Researcher: The target is a RelE/StbE family addiction module toxin from Thermodesulfobacteriota, possibly just one domain of it: MYALRFSTAALKALRKASPDVAGRIRTKLDELAQDPFAAPNVKKLTNHPGYRLRVGDWRVLYLIQQEEVVIQVVEIGQRKEVYR

The starting design is a 94-residue minibinder: SEALERIAKVVGSDKLKLSADEVRELAESIKGEFFSVIPDPVLEREFDKAAADAAKLAAKVNRKGSKASKKEKEDFRDALLKMFAAVMRLQDPD

A model of the two together, with the target as the first chain:
């Protein structure tokens, strides 16, 4: 079982999200932490060590730090929110 | 990408050992590898700001060593993670 670590940006995004959305994201992250290599709705990024978890219209960008047994949550955001 | 893998390893460590010069070198390598191929002025500006912040924080954290505060280390890790995020969003725009 992996521990979750959140960047400052990820925590800010969770505080801005509705309670329902934040709860759904947290539930999926807890499931991811139990077995990150078997989780559904994930994508390994090409030529990049990161992964993306999809939760509805939201994306969670993360790293699996296997030696530390940590999932580093890099960013949480809605599709099309920041880079349009 | 060797540059992104190097940053990923540093982000996971408690020591956060990466000099300001190394941050700048890794940033230039990443720009050549990704932003020169897939131009995105908004994401590149975000990346450049994150890299500049990370280099400044690297100098501070490494100068202080064990005396660097938890917040200073977290700010450094956050800056490195913002460099990551810009490239991740470049590759997954929608």
């Amino acid at each position: 079982m992996y521990a979750l670590r959140f960047s400052t940006a990820a925590l800010k995004a969770l505080r801005k999200a509705s309670p329902d959305v934040a709860g759904r994201i947290r539930t999926k992250l807890d499931e991811l932490a139990q077995d990150p290599f078997a989780a559904p709705n994930v994508k390994k990024l090409t030529n990049h060590p990161g992964y993306r978890l999809r939760v509805g219209d939201w994306r969670v960008l993360y790293l699996i730090q296997q030696e530390e047994v940590v999932i580093q949550v890099v960013e949480i955001g809605q599709r099309k929110e920041v880079y349009r | 990408s060797e540059a992104l893998e190097r940053i990923a390893k540093v982000v996971g460590s408690d020591k956060l050992k990466l000099s300001a010069d190394e941050v700048r070198e890794l940033a230039e390598s990443i720009k050549g590898e990704f932003f020169s191929v897939i131009p995105d002025p908004v994401l590149e500006r975000e990346f450049d700001k994150a890299a500049a912040d990370a280099a400044k924080l690297a100098a501070k954290v490494n100068r202080k060593g064990s005396k660097a505060s938890k917040k200073e280390k977290e700010d450094f890790r956050d800056a490195l993670l913002k460099m990551f995020a810009a490239v991740m969003r470049l590759q997954d725009p929608d």

Where do they meet?

Modeller: Binder helix 4 lies across the target's strand residues Leu61, Leu63 and Val74 and its loop from Leu45 to Gly50. Helices 1 and 2 also reach that loop, and the binder's tail meets target Arg52 and Arg59. All the structures and binding outcomes here come from computation, not measurement.

Researcher: What happens with glycine in place of Leu4, methionine in place of Glu46, glutamate in place of Asp78 and glutamine in place of Leu81?

Modeller: A large predicted loss. Gly4 nearly lets go of target His48 and Pro49, Gln81 leaves target Val74, and Glu78 keeps a hydrogen bond to target Thr8's backbone but not its side chain. Binder position 46 stays out of contact. Reduced hydrophobic packing may be responsible, though no swap is isolated.

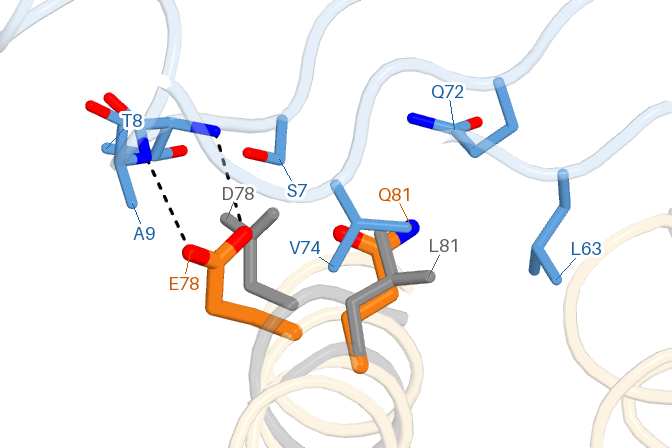
Leu81 to glutamine and Asp78 to glutamate near target Thr8, Gln72 and Val74, with old side chains gray, new ones orange and target residues blue. Here and below, any dashes link polar atoms that lie close in one sampled model; the discussion ignores those that don't recur across predictions.

Researcher: And arginine in place of Glu5?

Modeller: The prediction is essentially unchanged. Glu5, in helix 1, rests against target Pro49, while arginine only grazes it, so that contact seems dispensable.

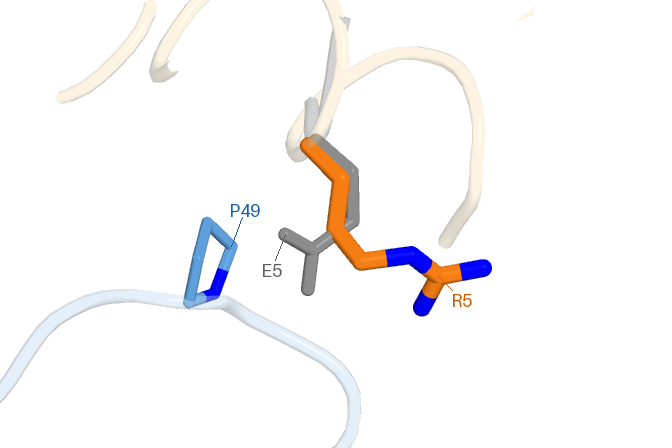
Glu5 to arginine beside target Pro49.

Researcher: What about asparagine in place of Phe84, threonine in place of Met88, methionine in place of Arg89 and valine in place of Pro93?

Modeller: No appreciable predicted change. Packing at binder positions 84 and 88 shrinks, and binder Arg89 and Asp92 no longer supply their salt bridges. However, Asn84 and Thr88 both hydrogen-bond to target His48, which may compensate. The starting design remains the baseline.

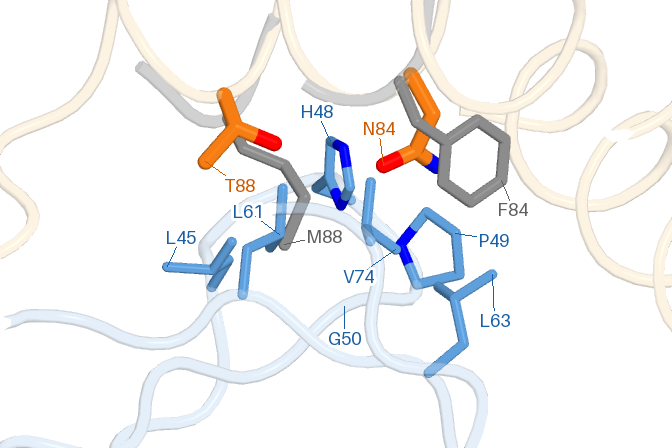
Met88 to threonine and Phe84 to asparagine around target Leu45, His48 and Leu61.

Researcher: Alanine in place of Leu81?

Modeller: That brings a large predicted loss. From helix 4, leucine packs against target Gln72 and Val74; alanine scarcely reaches Val74, and the binder shifts position. Leucine's nonpolar bulk probably helps seat the helix.

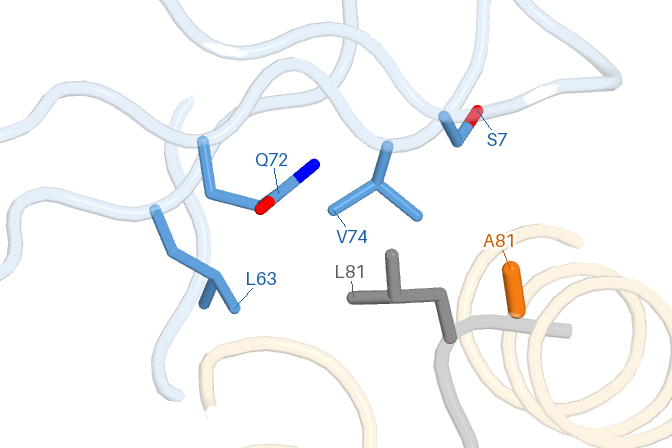
Leu81 to alanine near target Gln72 and Val74.

Researcher: Take aspartate in place of Ser1, arginine in place of Glu5, glutamate in place of Asp78 and proline in place of Val87.

Modeller: Together they give a predicted loss. Asp1 lacks serine's backbone hydrogen bond to target Asn47, Glu78 again misses target Thr8's side-chain bond, and Pro87 retreats from target His48. Proline may also strain helix 4. The arginine swap was neutral alone, so suspicion falls on the others.

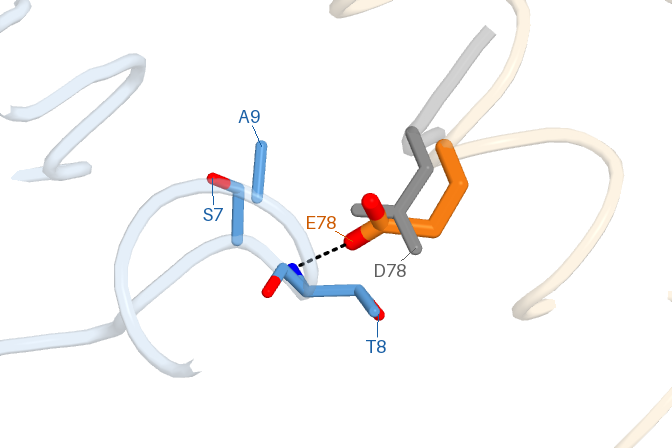
Asp78 to glutamate beside target Ser7, Thr8 and Ala9.

Researcher: How about tyrosine in place of each of Leu81, Phe84 and Asp92, with aspartate in place of Met88?

Modeller: The predicted loss is large. The tyrosines add hydrogen bonds, but Tyr92 gives up the salt bridges to target Arg52 and Arg59. Asp88 pairs with that Arg52, yet brings negative charge near target Glu75 and into a largely nonpolar patch. That placement could outweigh the new bonds.

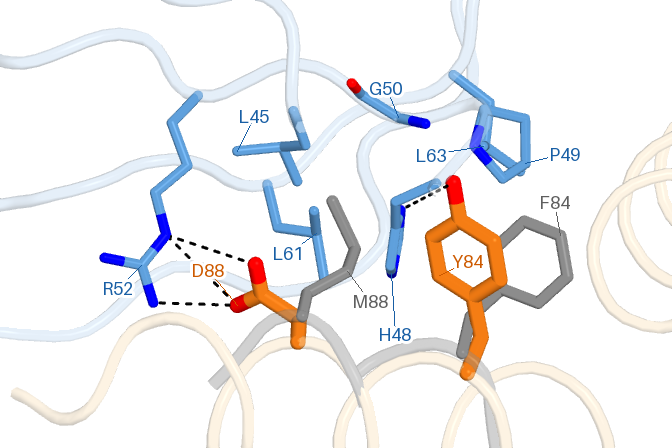
Phe84 to tyrosine and Met88 to aspartate near target His48, Arg52 and Leu61.

Researcher: Lysine in place of Glu2?

Modeller: Predicted binding stays level. Neither side chain holds a steady target contact from this spot in helix 1, which may be why reversing the charge matters so little.

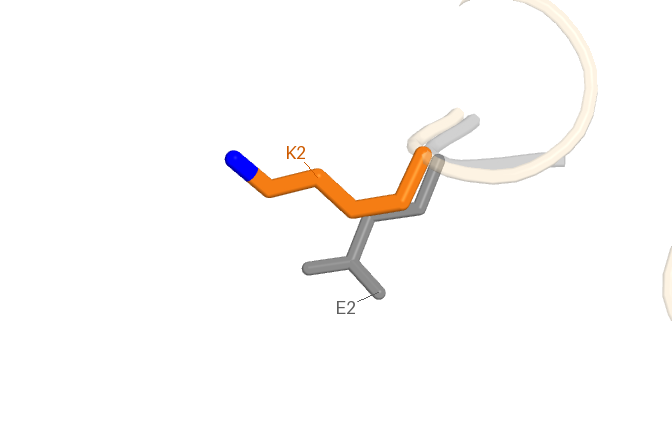
Glu2 to lysine, with no target residue close enough to show.

Researcher: Tyrosine in place of Phe34?

Modeller: Neither a predicted gain nor a loss. Phenylalanine, in helix 2, only brushes target Asn47; tyrosine packs against it and hydrogen-bonds to its backbone. An extra bond need not pay off, since polar groups give up water to form it.

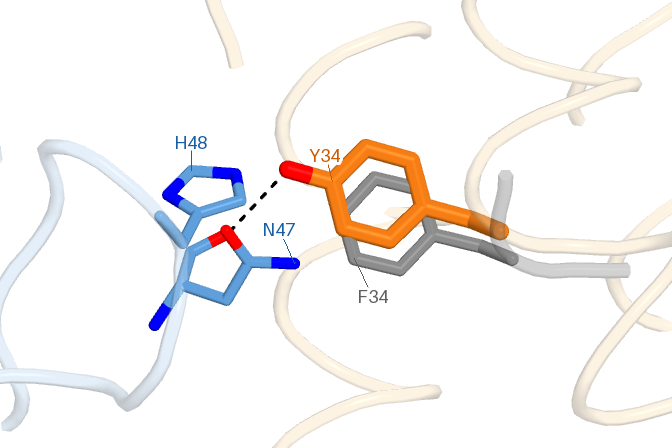
Phe34 to tyrosine beside target Asn47 and His48.

Researcher: What of aspartate in place of Glu5, lysine in place of Glu46, alanine in place of Asp78 and phenylalanine in place of Arg89?

Modeller: A large loss is predicted. Ala78 loses the hydrogen bonds to target Thr8, and Phe89 exchanges the salt bridge with target Glu75 for packing. Phe89 and binder Lys46 both reach target Val82, but the new contacts apparently cannot cover the combined cost.

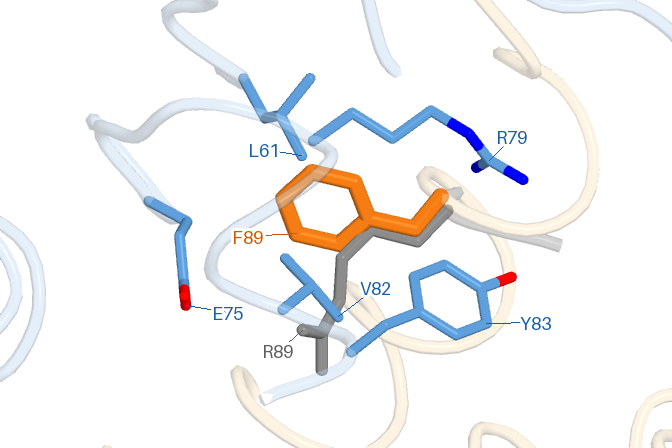
Arg89 to phenylalanine near target Leu61, Glu75, Arg79 and Val82.

Researcher: Leucine in place of Phe84?

Modeller: This yields a predicted gain and becomes the baseline. Leucine leaves target Pro49 but keeps packing on target His48 and Leu63, and its backbone now hydrogen-bonds to His48. Binder Met88 also reaches Leu63. The smaller nonpolar side chain may let helix 4 settle more snugly, although binder Asp92 loses its salt bridge to target Arg52.

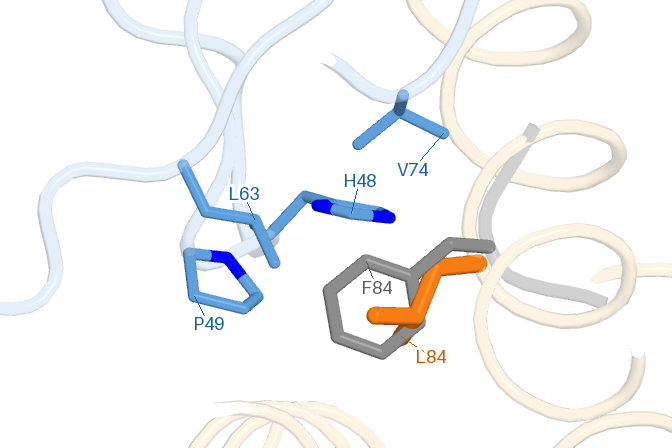
Phe84 to leucine among target His48, Pro49, Leu63 and Val74.

Researcher: From there, what about lysine in place of Glu5, asparagine in place of both Phe34 and Leu84, and leucine in place of Asp78?

Modeller: The set produces a large predicted loss. Leu78 cannot make aspartate's hydrogen bonds to target Thr8, Asn34 loses touch with target Asn47, and Asn84 bonds to target His48 but leaves target Leu63. Asn84 also appeared in a neutral combination, so I cannot pin this on it.

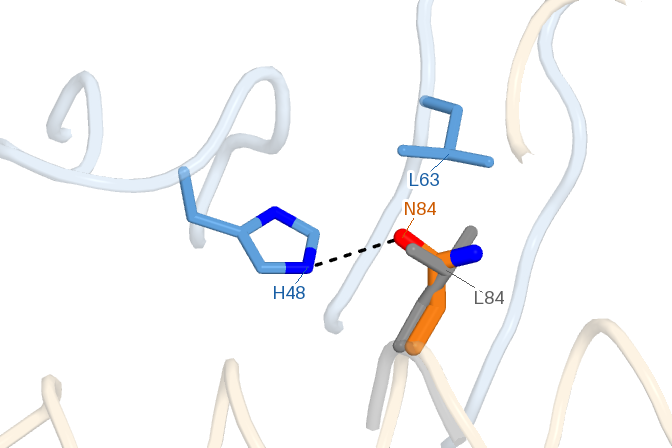
Leu84 to asparagine beside target His48 and Leu63.

Researcher: Threonine in place of Ser29?

Modeller: The predicted outcome hardly moves. Neither residue has a lasting target contact from helix 2. Binder Glu33 loses its hydrogen bond to target Asn47, apparently at little cost.

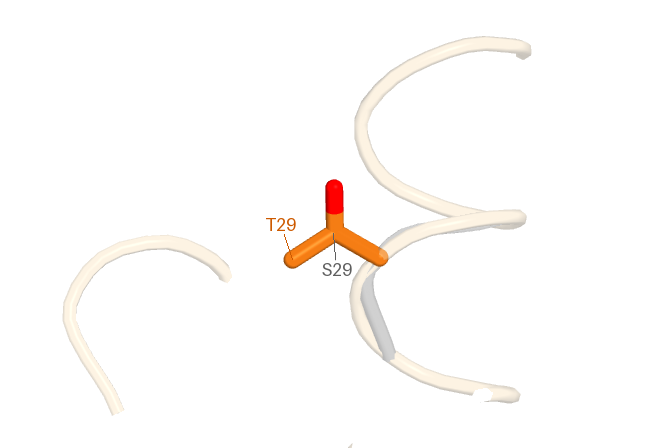
Ser29 to threonine, with no target residue within drawing range.

Researcher: Tyrosine in place of Gly12?

Modeller: It causes a large predicted loss. Glycine, in helix 1, lies lightly against target Arg5, Gln65 and Glu68. Tyrosine packs more widely and hydrogen-bonds to the backbone of target Leu63 and Gln72, but binder Ala8 and Val11 lose their backbone bonds to target Gln65 and Arg5. The helix may need glycine's small size or backbone freedom.

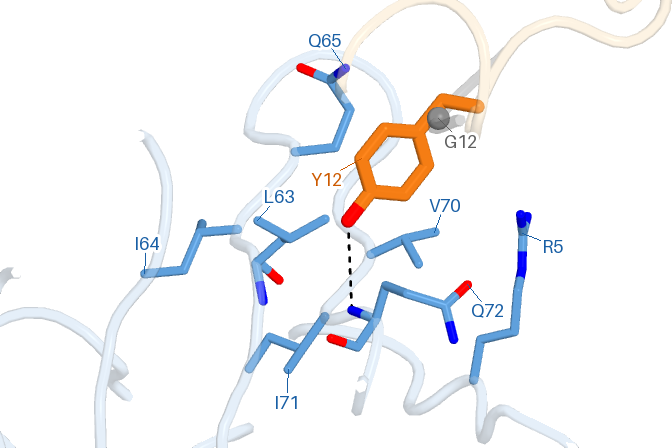
Gly12 to tyrosine near target Leu63, Gln65, Val70 and Gln72.

Researcher: And arginine in place of Glu5 on this baseline?

Modeller: Again the prediction holds steady. Contact with target Pro49 thins, while the other contacts persist.

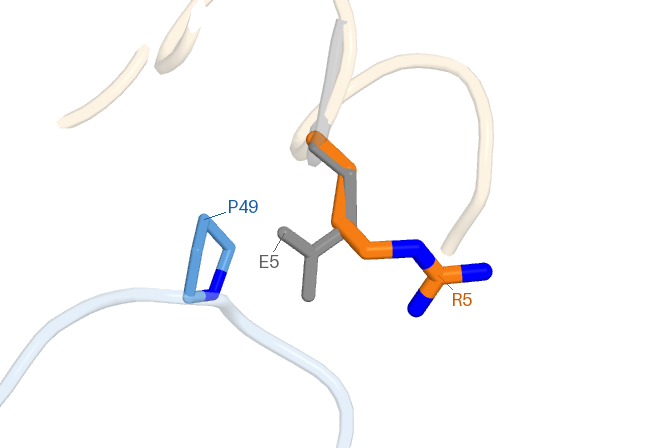
Glu5 to arginine next to target Pro49.

Researcher: Consider lysine in place of both Glu2 and Ser66, and leucine in place of both Lys73 and Gln91.

Modeller: The result is a predicted gain, and all four carry forward into the baseline. Only binder position 91 touches the target: glutamine's hydrogen bond to the backbone of target Thr46 gives way to leucine packing on target His48. That nonpolar contact is a plausible cause, but it is not isolated, and the other swaps could act through the binder's fold or charge.

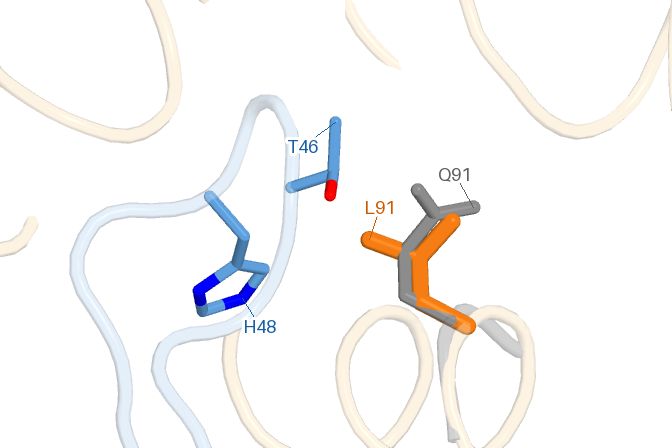
Gln91 to leucine beside target Thr46 and His48.

Researcher: How does tyrosine in place of Gly12 fare now?

Modeller: It comes out as a predicted loss. The ring packs only against target Gln65, replacing glycine's light contacts. These contacts do not explain the drop, though a preference for glycine's size or flexibility fits both trials.

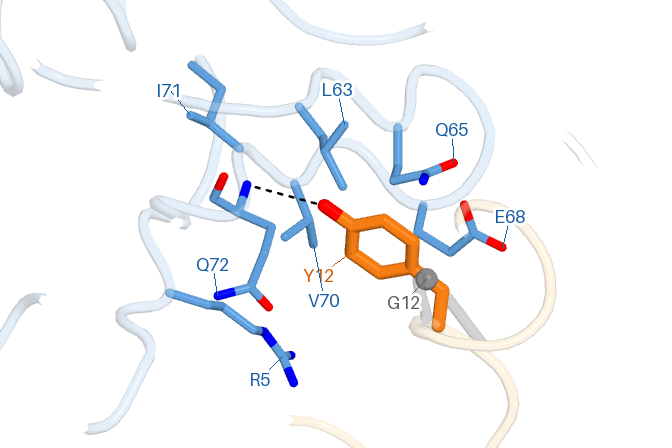
Gly12 to tyrosine near target Arg5, Gln65 and Glu68.

Researcher: Alanine in place of Glu5?

Modeller: No real difference is predicted. Both residues merely skim target Pro49, so the binder seems to need neither length nor charge here.

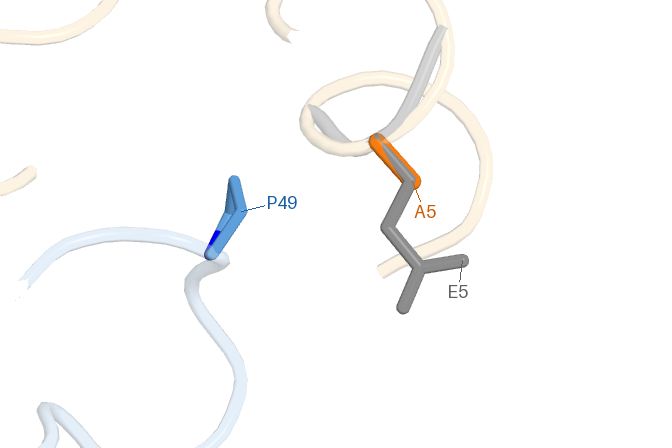
Glu5 to alanine beside target Pro49.

Researcher: What about glutamate in place of both Lys9 and Asp78, serine in place of Asn62 and tryptophan in place of Met88?

Modeller: They amount to a predicted loss. Trp88 reaches target Arg59, Val60 and Glu75 but abandons methionine's contacts with target Gly50, Leu63 and Val74, while binder Leu84 stops packing on target His48. Glu78 again lacks the side-chain bond to target Thr8. Either a poorly fitting ring or the longer acid could contribute; binder Glu9 and Ser62 make no steady contact.

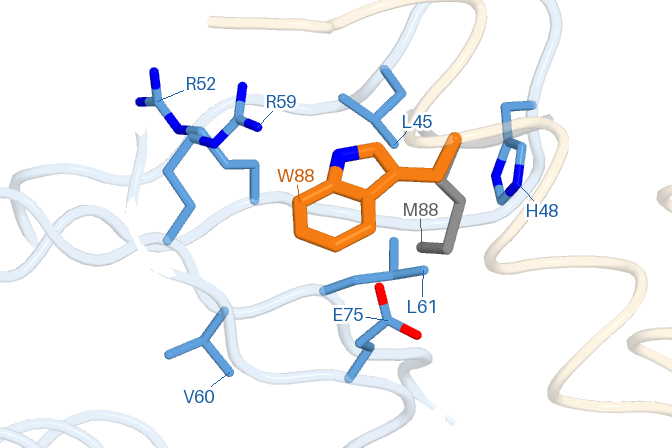
Met88 to tryptophan among target Leu45, His48, Arg59, Leu61 and Glu75.

Researcher: And histidine in place of both Ala8 and Asp78, alanine in place of Arg77 and leucine in place of Met88?

Modeller: That combination shows a large predicted loss. His8 adds hydrogen bonds to target Ile64 and Gln65, but Ala77 leaves target Arg5, and His78 no longer bonds to target Thr8. Leu88 keeps target Leu45, His48 and Leu61 while losing Gly50, Leu63 and Val74. Weaker anchoring along helix 4 is a likely explanation.

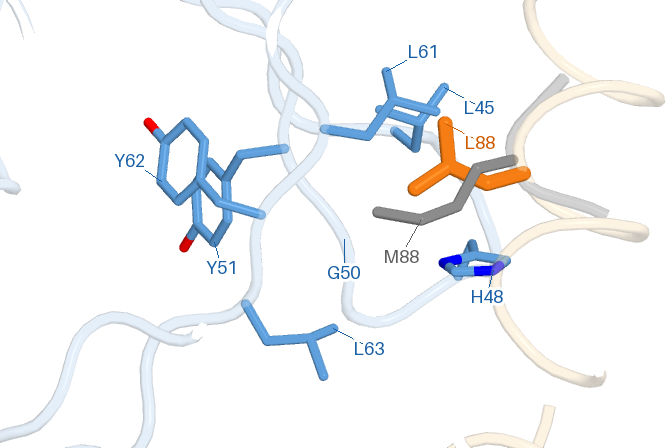
Met88 to leucine near target Leu45, His48, Leu61 and Leu63.

Researcher: Which design is best overall?

Modeller: The one carrying Lys2, Lys66, Leu73, Leu84 and Leu91, with a confidently modelled interface and a large predicted gain over the start: SKALERIAKVVGSDKLKLSADEVRELAESIKGEFFSVIPDPVLEREFDKAAADAAKLAAKVNRKGKKASKKELEDFRDALLKMLAAVMRLLDPD

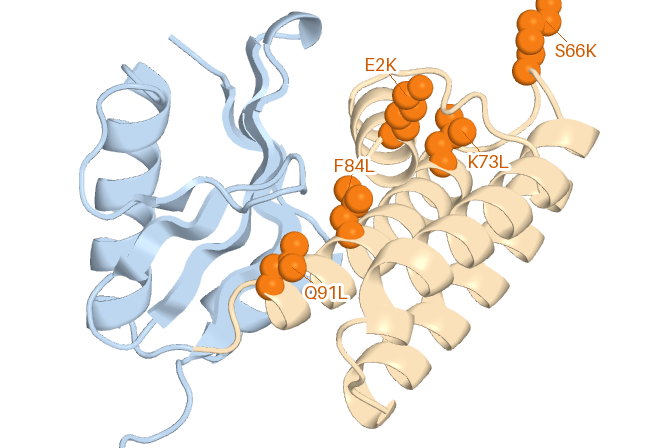
The final complex, with the target pale blue, the binder pale orange and side chains that differ from the start as orange spheres.

Researcher: So what does this target want from a binder?

Modeller: The predictions favor a helix with well-fitted nonpolar side chains: Leu81 against target Gln72 and Val74, and Leu84 against target His48 and Leu63. Single swaps support both. Binder Met88, spanning target Leu45 to Val74, and Leu91, on target His48, complete that face, though their evidence comes from combinations, and threonine at 88 was tolerated in one.

At the edges, they favor a short acid at binder position 78 for target Thr8. Every trial replacing Asp78 brought a predicted loss, though always alongside other swaps. The best design also pairs its Arg89 with target Glu75 and its Asp92 with target Lys43 and Arg59, but salt bridges from these positions appear negotiable. Binder positions 2, 5, 29 and 34 tolerate the single swaps tried.

The predictions argue against shrinking binder Leu81 or putting a bulky ring in place of Gly12 and, less firmly, against charge or great bulk at position 88. Extra contacts alone do not ensure a predicted gain.